Student: A phenylalanine on one helix of the target lies against several binder side chains at once, so I start there. The target is the ATP-cone domain of the transcriptional repressor NrdR from Ehrlichia canis, and its partner is a 68-residue minibinder.

Target: FMVIKKNGETEPFNKQKLLSSILIATKKRPVSHEGINVMVNNIFYELEGKKENAVPTDVIGKMVMDNLFKLDKVAYVRFASVYMNFKNIND

Starting binder: MSARDMNRAELREVFRLGRAIGRRFLRAIKSGETSLANDQRFLSPREIVILALYMQATRLAREAAANQ

The two are predicted to dock like this:
Amino acid sequence: FMVIKKNGETEPFNKQKLLSSILIATKKRPVSHEGINVMVNNIFYELEGKKENAVPTDVIGKMVMDNLFKLDKVAYVRFASVYMNFKNIND
Amino acid sequence: MSARDMNRAELREVFRLGRAIGRRFLRAIKSGETSLANDQRFLSPREIVILALYMQATRLAREAAANQ
């Protein structure tokens, strides 16, 4: 299936790209590479099961945030701050 | 616990504390005192949990508004 980026461009879903993004957020955290692989595979299987030809990156980002919140709160904060554009929020 | 499980009083406190923690952390990142990679050295474990809950609650609220 394809991923619809925020700029409207599409690309094939890249499991390794998603894995790399999660590895960055989990750097120096007690999260196993195996646990991250399980998360990525579960996200892939859920999206594939919907049988949609294209998925917005926002949907994938939300799925990652939900999984990270349960897995490691530090990793969640790191990932969510980028996804939610935390540095530009007036709060 | 997740933001979905909190009552109104708990949510108010999370927003109050989380906003303060987030502003302090953001200021320190901009000044170079810390970074996202060093967040656990700058923020206590309790502060990280509160900030994570705040960020989750904020996301859920934005999603609810977008569905209207």

Tutor: That is the target's Phe69. Every structure and outcome here is a computed prediction, untested by experiment. The binder's second helix runs across Phe69 and the target's nearby Tyr76, Val77 and Met84, while its first helix meets target Phe86 and Lys87. The connecting loop reaches target Arg29 and Arg78. Each variant carries swaps in the binder and is compared with the working design, the best so far.

Student: How does the variant with aspartate in place of Leu26 and lysine in place of Tyr54 compare with the starting design?

Tutor: It falls short in predicted affinity, and no reliable pose emerges. Leu26, on the first helix, rests against target Phe86 and Lys87, whereas Tyr54, on the second, only grazes target Asp91. A carboxylate beside an aromatic ring is a plausible cost, but the swaps are not separated.

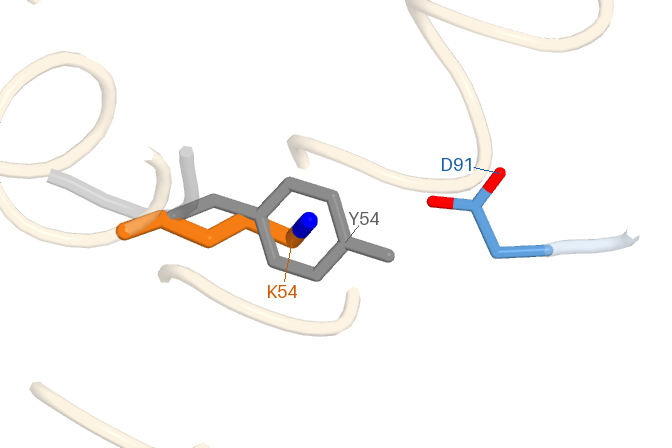
Lysine in place of Tyr54 near target Asp91, overlaid on the earlier pose, with the old side chain gray, the new one orange and target residues blue. Only one of the repeated predictions is pictured each time, with dashes for its possible hydrogen bonds; a bond that most other predictions lack is treated as absent in the text.

Student: What do tyrosine in place of Ala52 and isoleucine in place of Gln56 do to affinity?

Tutor: They are predicted to reduce it, leaving the placement uncertain. On the second helix, Ala52 nestles among target Phe69, Lys73 and Tyr76. Gln56 touches Phe69 and makes a backbone hydrogen bond with Tyr76, and isoleucine has no polar side-chain group to offer there.

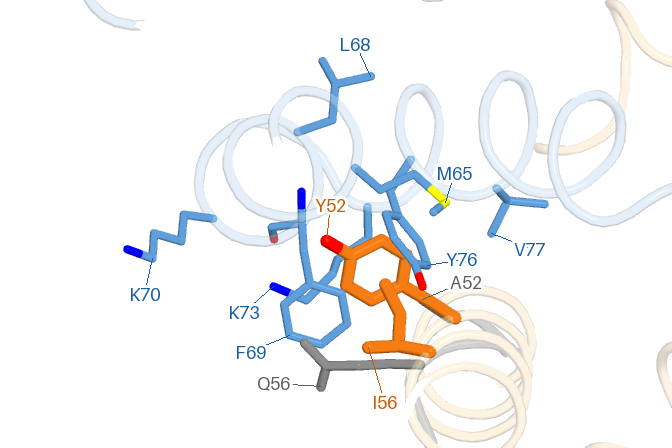
Tyrosine in place of Ala52 and isoleucine in place of Gln56, overlaid on the earlier pose near target Phe69, Lys73 and Tyr76.

Student: True or false: with only tyrosine in place of Ala52, the binder no longer binds as well.

Tutor: True, it is predicted to bind less well, again without a dependable pose. This swap is harmful by itself, probably because a space that suits a methyl group cannot take a ring.

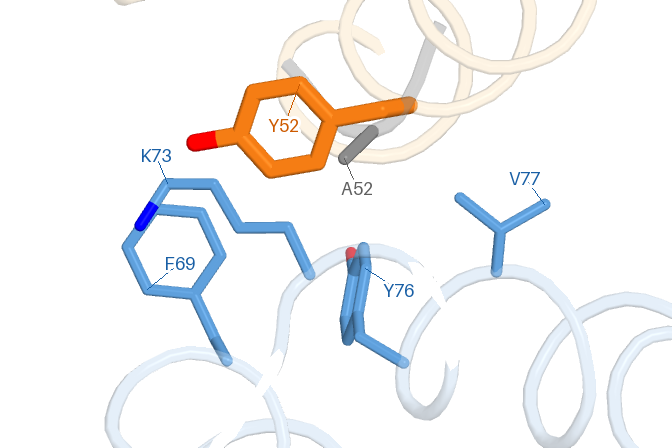
Tyrosine in place of Ala52, with target Phe69, Lys73, Tyr76 and Val77.

Student: How does arginine in place of Leu26 compare with the working design?

Tutor: Its computed affinity is lower, and its pose is unresolved. Arginine puts a positive charge where leucine meets target Phe86 and the already positive Lys87. I infer that this patch prefers hydrocarbon.

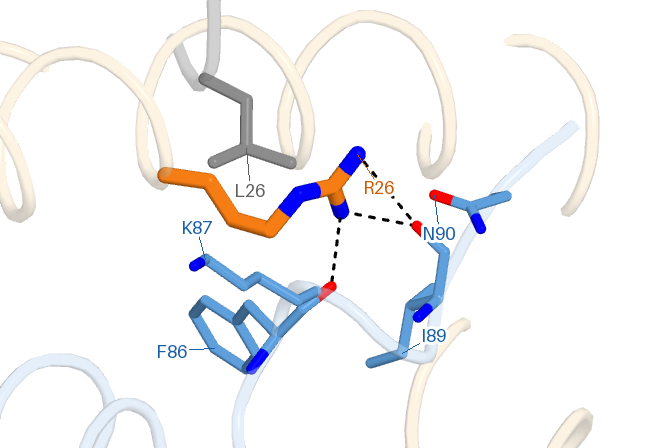
Arginine in place of Leu26, with target Phe86, Lys87, Ile89 and Asn90.

Student: What do tyrosine in place of Arg19 and serine in place of Arg59 do?

Tutor: They lower predicted affinity, with no trustworthy pose. Arg19, on the first helix, only brushes target Asp91. Arg59, on the second, lies along target Met65 and Met84 and forms a salt bridge with Asp66. Serine is too short for either role, though the tyrosine may contribute to the loss.

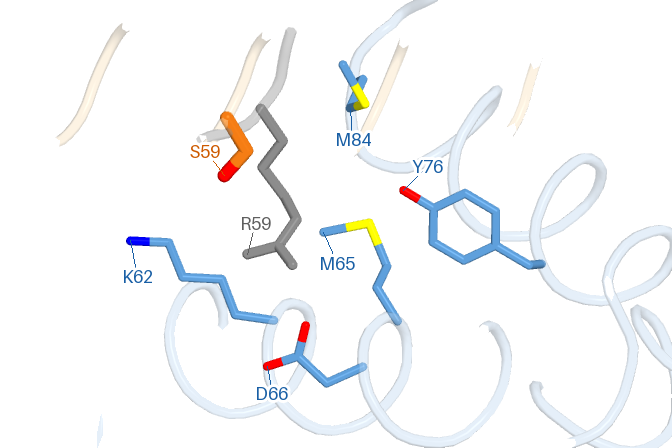
Serine in place of Arg59, overlaid on the earlier pose near target Met65, Asp66 and Met84.

Student: True or false: glutamine in place of Ala37, with leucine in place of Arg59, weakens binding.

Tutor: False; predicted binding is far better, and this becomes the working design. In the loop, Ala37 hardly reaches target Arg78, but glutamine makes a backbone hydrogen bond with it. Leu59 gives up the salt bridge, keeps target Met65 and Met84, and adds Tyr83, a largely nonpolar group that plausibly suits leucine. Binder Met55 also trades target Ala80 for Met84. Neither swap can take sole credit.

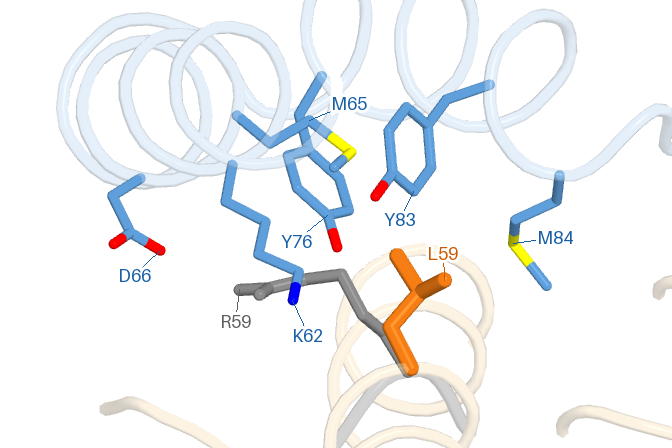
Leucine in place of Arg59, with target Met65, Asp66, Tyr83 and Met84.

Student: How does the variant with glycine in place of Asp39 and isoleucine in place of Thr58 compare?

Tutor: It falls far short in predicted affinity and has no settled pose. Glycine removes the loop's salt bridge with target Arg78 and may loosen the backbone. Isoleucine adds bulk where Thr58, on the second helix, touches target Met84. Either could be responsible.

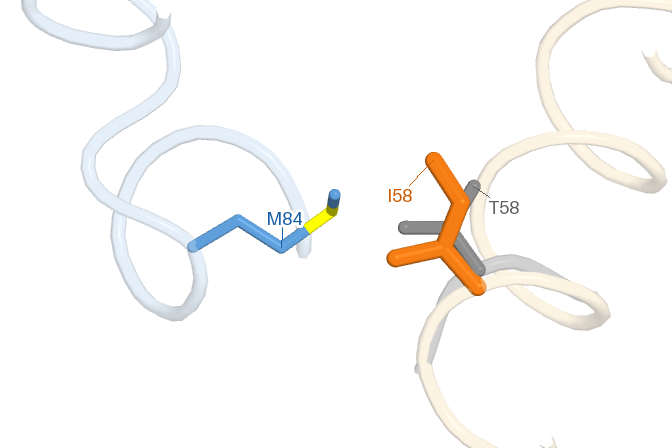
Isoleucine in place of Thr58, overlaid on the earlier pose beside target Met84.

Student: What do tyrosine in place of Arg4 and tryptophan in place of Ala52 do to affinity?

Tutor: They cut it sharply in the prediction, and the pose is uncertain. Arg4, near the binder's amino terminus, has a salt bridge with target Asp66 that tyrosine cannot make. Tryptophan probably crowds target Phe69, Lys73 and Tyr76, as tyrosine seems to at that position.

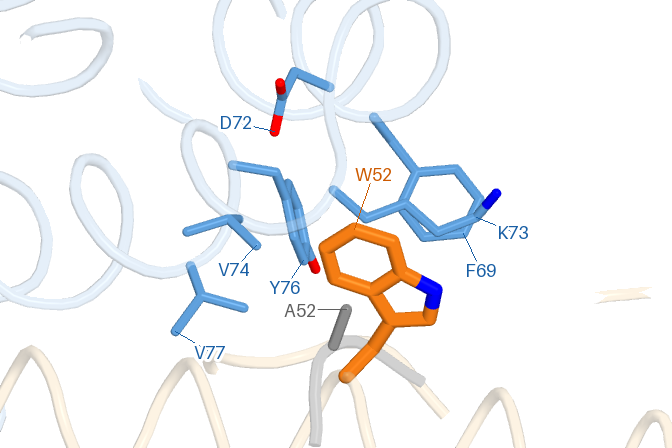
Tryptophan in place of Ala52, with target Phe69, Lys73, Tyr76 and Val77.

Student: True or false: with valine in place of Met55, the binder no longer binds as well.

Tutor: True, it is expected to bind far less well, with no clear placement. From the second helix, Met55 reaches target Val77, Ser81, Met84 and Phe86. Valine is also nonpolar, but short and branched, so length and flexibility appear to matter.

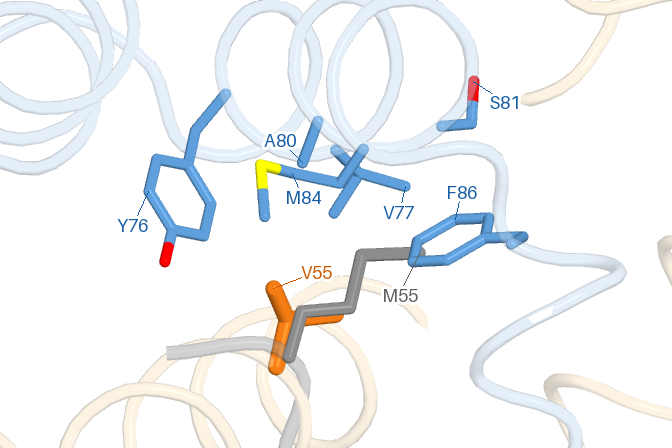
Valine in place of Met55, with target Val77, Ser81, Met84 and Phe86.

Student: How does phenylalanine in place of Met1, with tyrosine in place of Ile48, compare?

Tutor: It trails far behind in computed affinity and yields no reliable pose. Met1, at the chain's tip, only skims target Phe69, while Ile48, on the second helix, sits against target Lys73 and Val74. I suspect the ring fits poorly at 48, but that swap is not isolated.

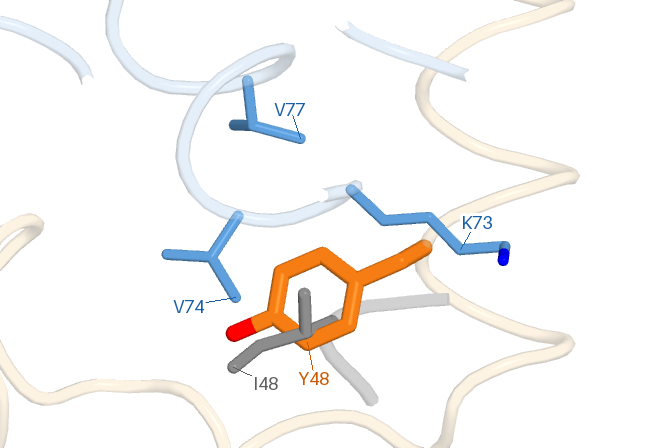
Tyrosine in place of Ile48, with target Lys73, Val74 and Val77.

Student: What do isoleucine in place of Leu36 and isoleucine in place of Leu59 do?

Tutor: They raise predicted affinity, and both are carried forward. In the loop, position 36 shifts from target Ser81 to Arg78. Position 59 keeps target Met65 and Tyr83 but loses Met84, and binder Phe25 gains target Phe86. The chemistry hardly changes, so a better fit of shapes is the likely reason.

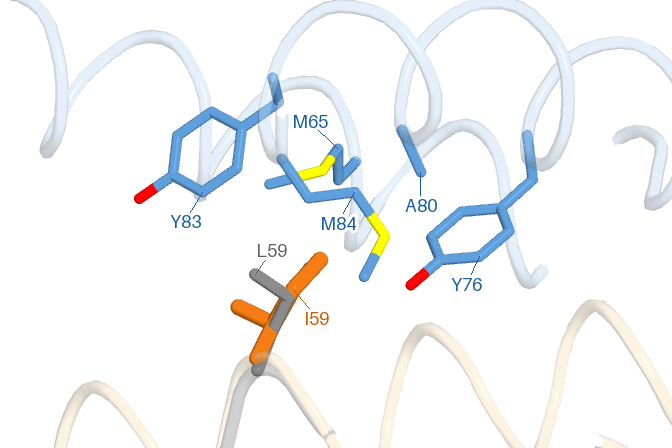
Isoleucine in place of Leu59, with target Met65, Tyr83 and Met84.

Student: True or false: arginine in place of Met55, with arginine in place of Glu63, weakens binding.

Tutor: True, predicted binding is far weaker, with no dependable pose. The first swap puts a charge into methionine's mostly nonpolar surroundings. The second, farther along the same helix, turns an acidic neighbor of target Lys62 into a like charge. Both could hurt.

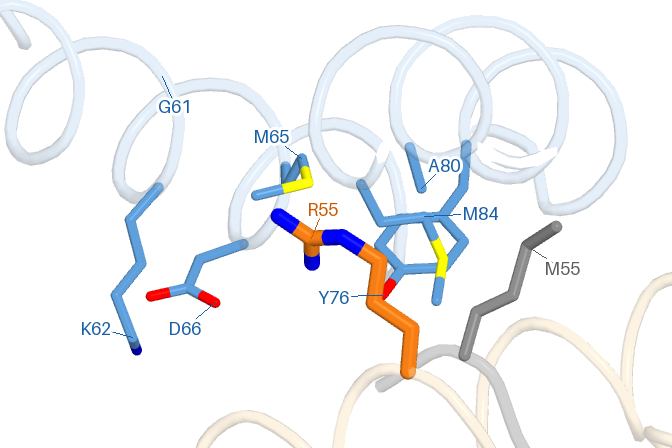
Arginine in place of Met55, overlaid on the earlier pose near target Tyr76, Ala80 and Met84.

Student: How does the variant with alanine in place of Leu26 and serine in place of Ala52 compare?

Tutor: It falls well short in modelled affinity, its pose unresolved. Alanine lacks leucine's reach toward target Phe86 and Lys87. Serine is small but brings a hydroxyl beside target Phe69 and Tyr76. Lost nonpolar contact at either site could explain the drop.

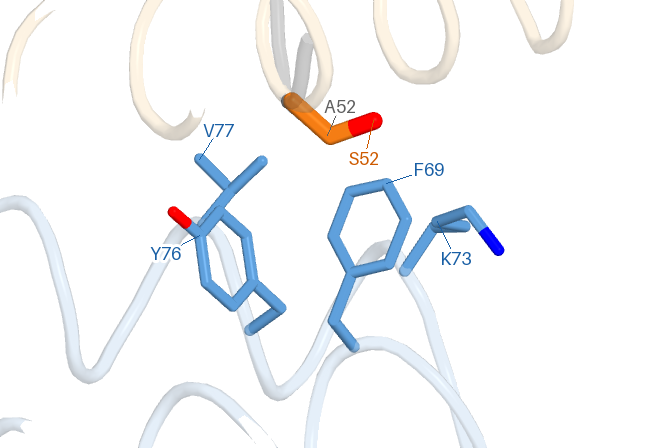
Serine in place of Ala52, with target Phe69, Lys73, Tyr76 and Val77.

Student: What do asparagine in place of Lys30 and tryptophan in place of Arg62 do to affinity?

Tutor: They reduce it in the prediction. Lys30, on the first helix, forms a salt bridge with target Asp91, whereas asparagine holds no lasting contact, and binder Arg23 loses Asp91 too. On the second helix, Arg62 only grazes target Met84 and Ile89. Tryptophan lies against target Met84, Lys87 and Asn88, and binder Ile59 regains Met84. The added contact apparently fails to repay the losses at Asp91.

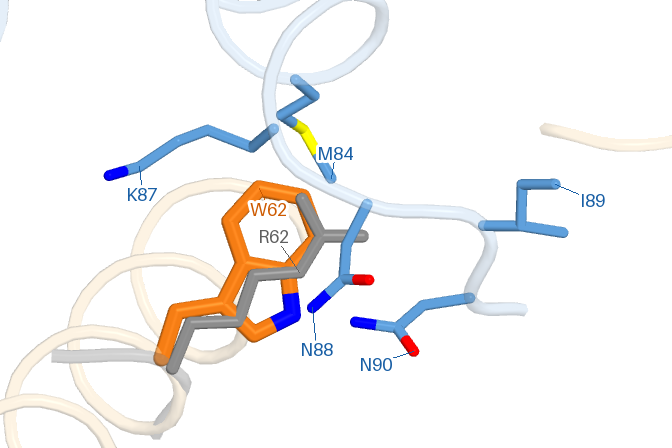
Tryptophan in place of Arg62, with target Met84, Lys87 and Asn88.

Student: True or false: with histidine in place of Lys30 and arginine in place of Gln37, the binder no longer binds as well.

Tutor: True, it is predicted to bind much less well. Histidine also fails to hold target Asp91. Arg37 loses glutamine's hydrogen bond with target Arg78 and sits close to target Lys27, where repulsion is likely. Binder Met55 picks up target Tyr76, but binder Arg23 and Leu26 let go of target Asp91 and Lys87, respectively.

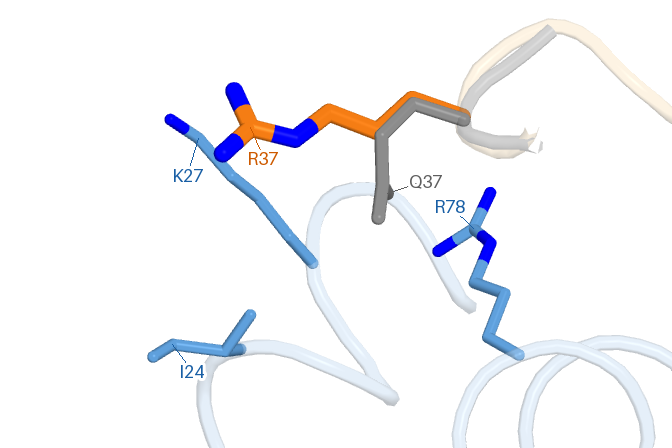
Arginine in place of Gln37, with target Ile24, Lys27 and Arg78.

Student: How does glutamate in place of Gln37, with aspartate in place of Ala52, compare?

Tutor: It is far behind in predicted affinity, with no credible pose. Glutamate might seem suited to target Arg78, but aspartate would sit among target Phe69, Lys73 and Tyr76, where shedding water is probably costly. The pair says little about glutamate alone.

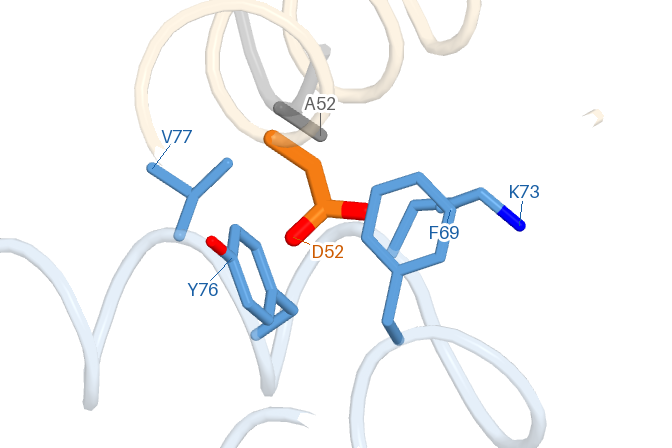
Aspartate in place of Ala52, overlaid on the earlier pose near target Phe69, Lys73 and Tyr76.

Student: What do alanine in place of Gln37 and arginine in place of Ile59 do?

Tutor: They greatly reduce predicted affinity. Both restore starting residues. Ala37 loses the hydrogen bond with target Arg78. Arg59 keeps target Met65 and recovers the Asp66 salt bridge, but loses Tyr83 and lies near the like charge of Lys62. Binder Met55 trades target Phe86 for Ala80, binder Thr58 leaves target Met84, and binder Gln40 gains contact with target Arg29 and Val74. The salt bridge seems poor compensation overall.

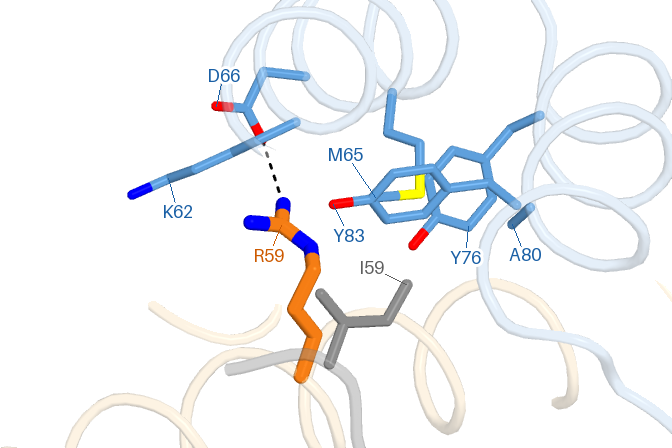
Arginine in place of Ile59, with target Lys62, Met65, Asp66 and Tyr83.

Student: True or false: isoleucine in place of Gly22, with threonine in place of Ile59, weakens binding.

Tutor: True, computed binding is far weaker, and the placement is uncertain. Gly22, on the first helix, just skims target Phe86, and there may be no room for isoleucine. Threonine keeps the branching at 59 but offers less hydrocarbon to target Met65 and Tyr83. Either could account for it.

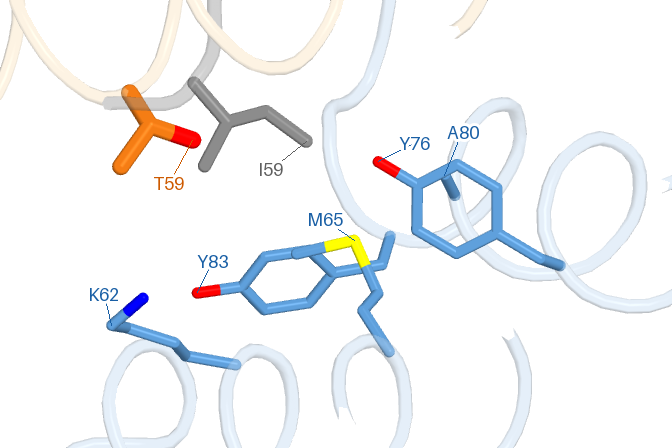
Threonine in place of Ile59, with target Met65, Tyr76 and Tyr83.

Student: How does valine in place of Asp39 compare with the working design?

Tutor: It outperforms it in predicted affinity and is kept. The loop gives up its salt bridge with target Arg78, and valine settles against target Val77. Binder Ile29 gains target Phe86 and Lys87, and binder Ile36 adds target Ser81. This lone swap suggests that nonpolar contact here is worth more than the charge pair, and glycine would supply neither.

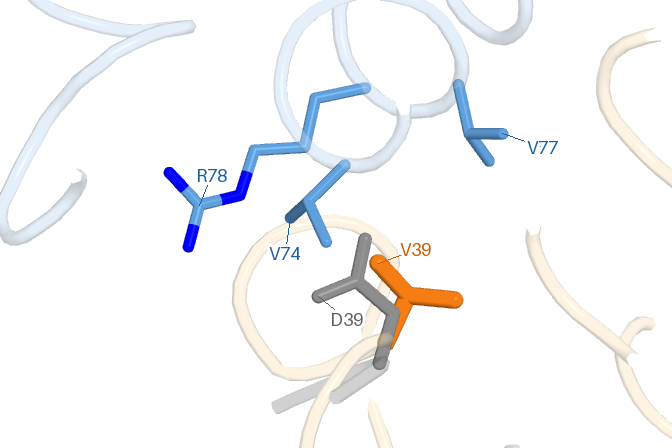
Valine in place of Asp39, with target Val74, Val77 and Arg78.

Student: Which design is best overall?

Tutor: That one, with Ile36, Gln37, Val39 and Ile59 as its differences from the start. It is predicted to bind far better than the starting design, with a confidently modelled interface.

Final binder: MSARDMNRAELREVFRLGRAIGRRFLRAIKSGETSIQNVQRFLSPREIVILALYMQATILAREAAANQ

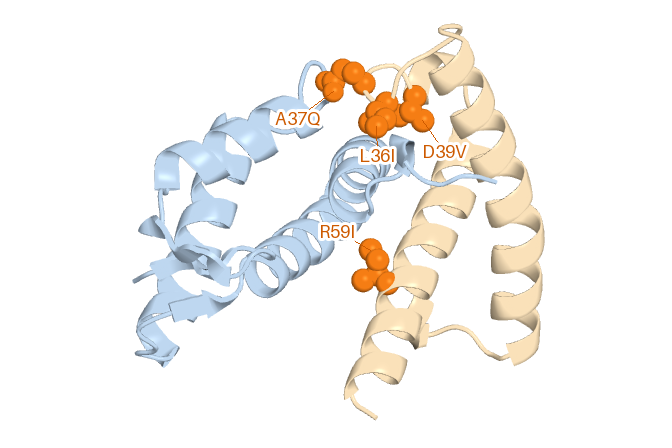
The whole final complex, with the target pale blue, the binder pale orange and side chains that differ from the start as orange spheres.

Student: What does this target want from a binder?

Tutor: The predictions favor a closely fitted, mostly nonpolar face. On the binder's second helix, that means tiny alanine at 52 against target Phe69 and Tyr76, long, flexible methionine at 55 among target Val77, Met84 and Phe86, and isoleucine or leucine at 59 against target Met65 and Tyr83. On the first helix, they favor leucine at 26 against target Phe86. In the loop, they favor valine at 39 on target Val77, with isoleucine at 36 and neutral, hydrogen-bonding glutamine at 37 beside target Arg78.

Single swaps argue against a ring at 52, a short branched side chain at 55 and arginine at 26. Paired swaps suggest, less firmly, keeping Lys30, Ile48 and Gln56, and avoiding positive charge near target Lys27 and Lys62. A salt bridge is not automatically worth keeping where a well-fitted nonpolar side chain can take its place.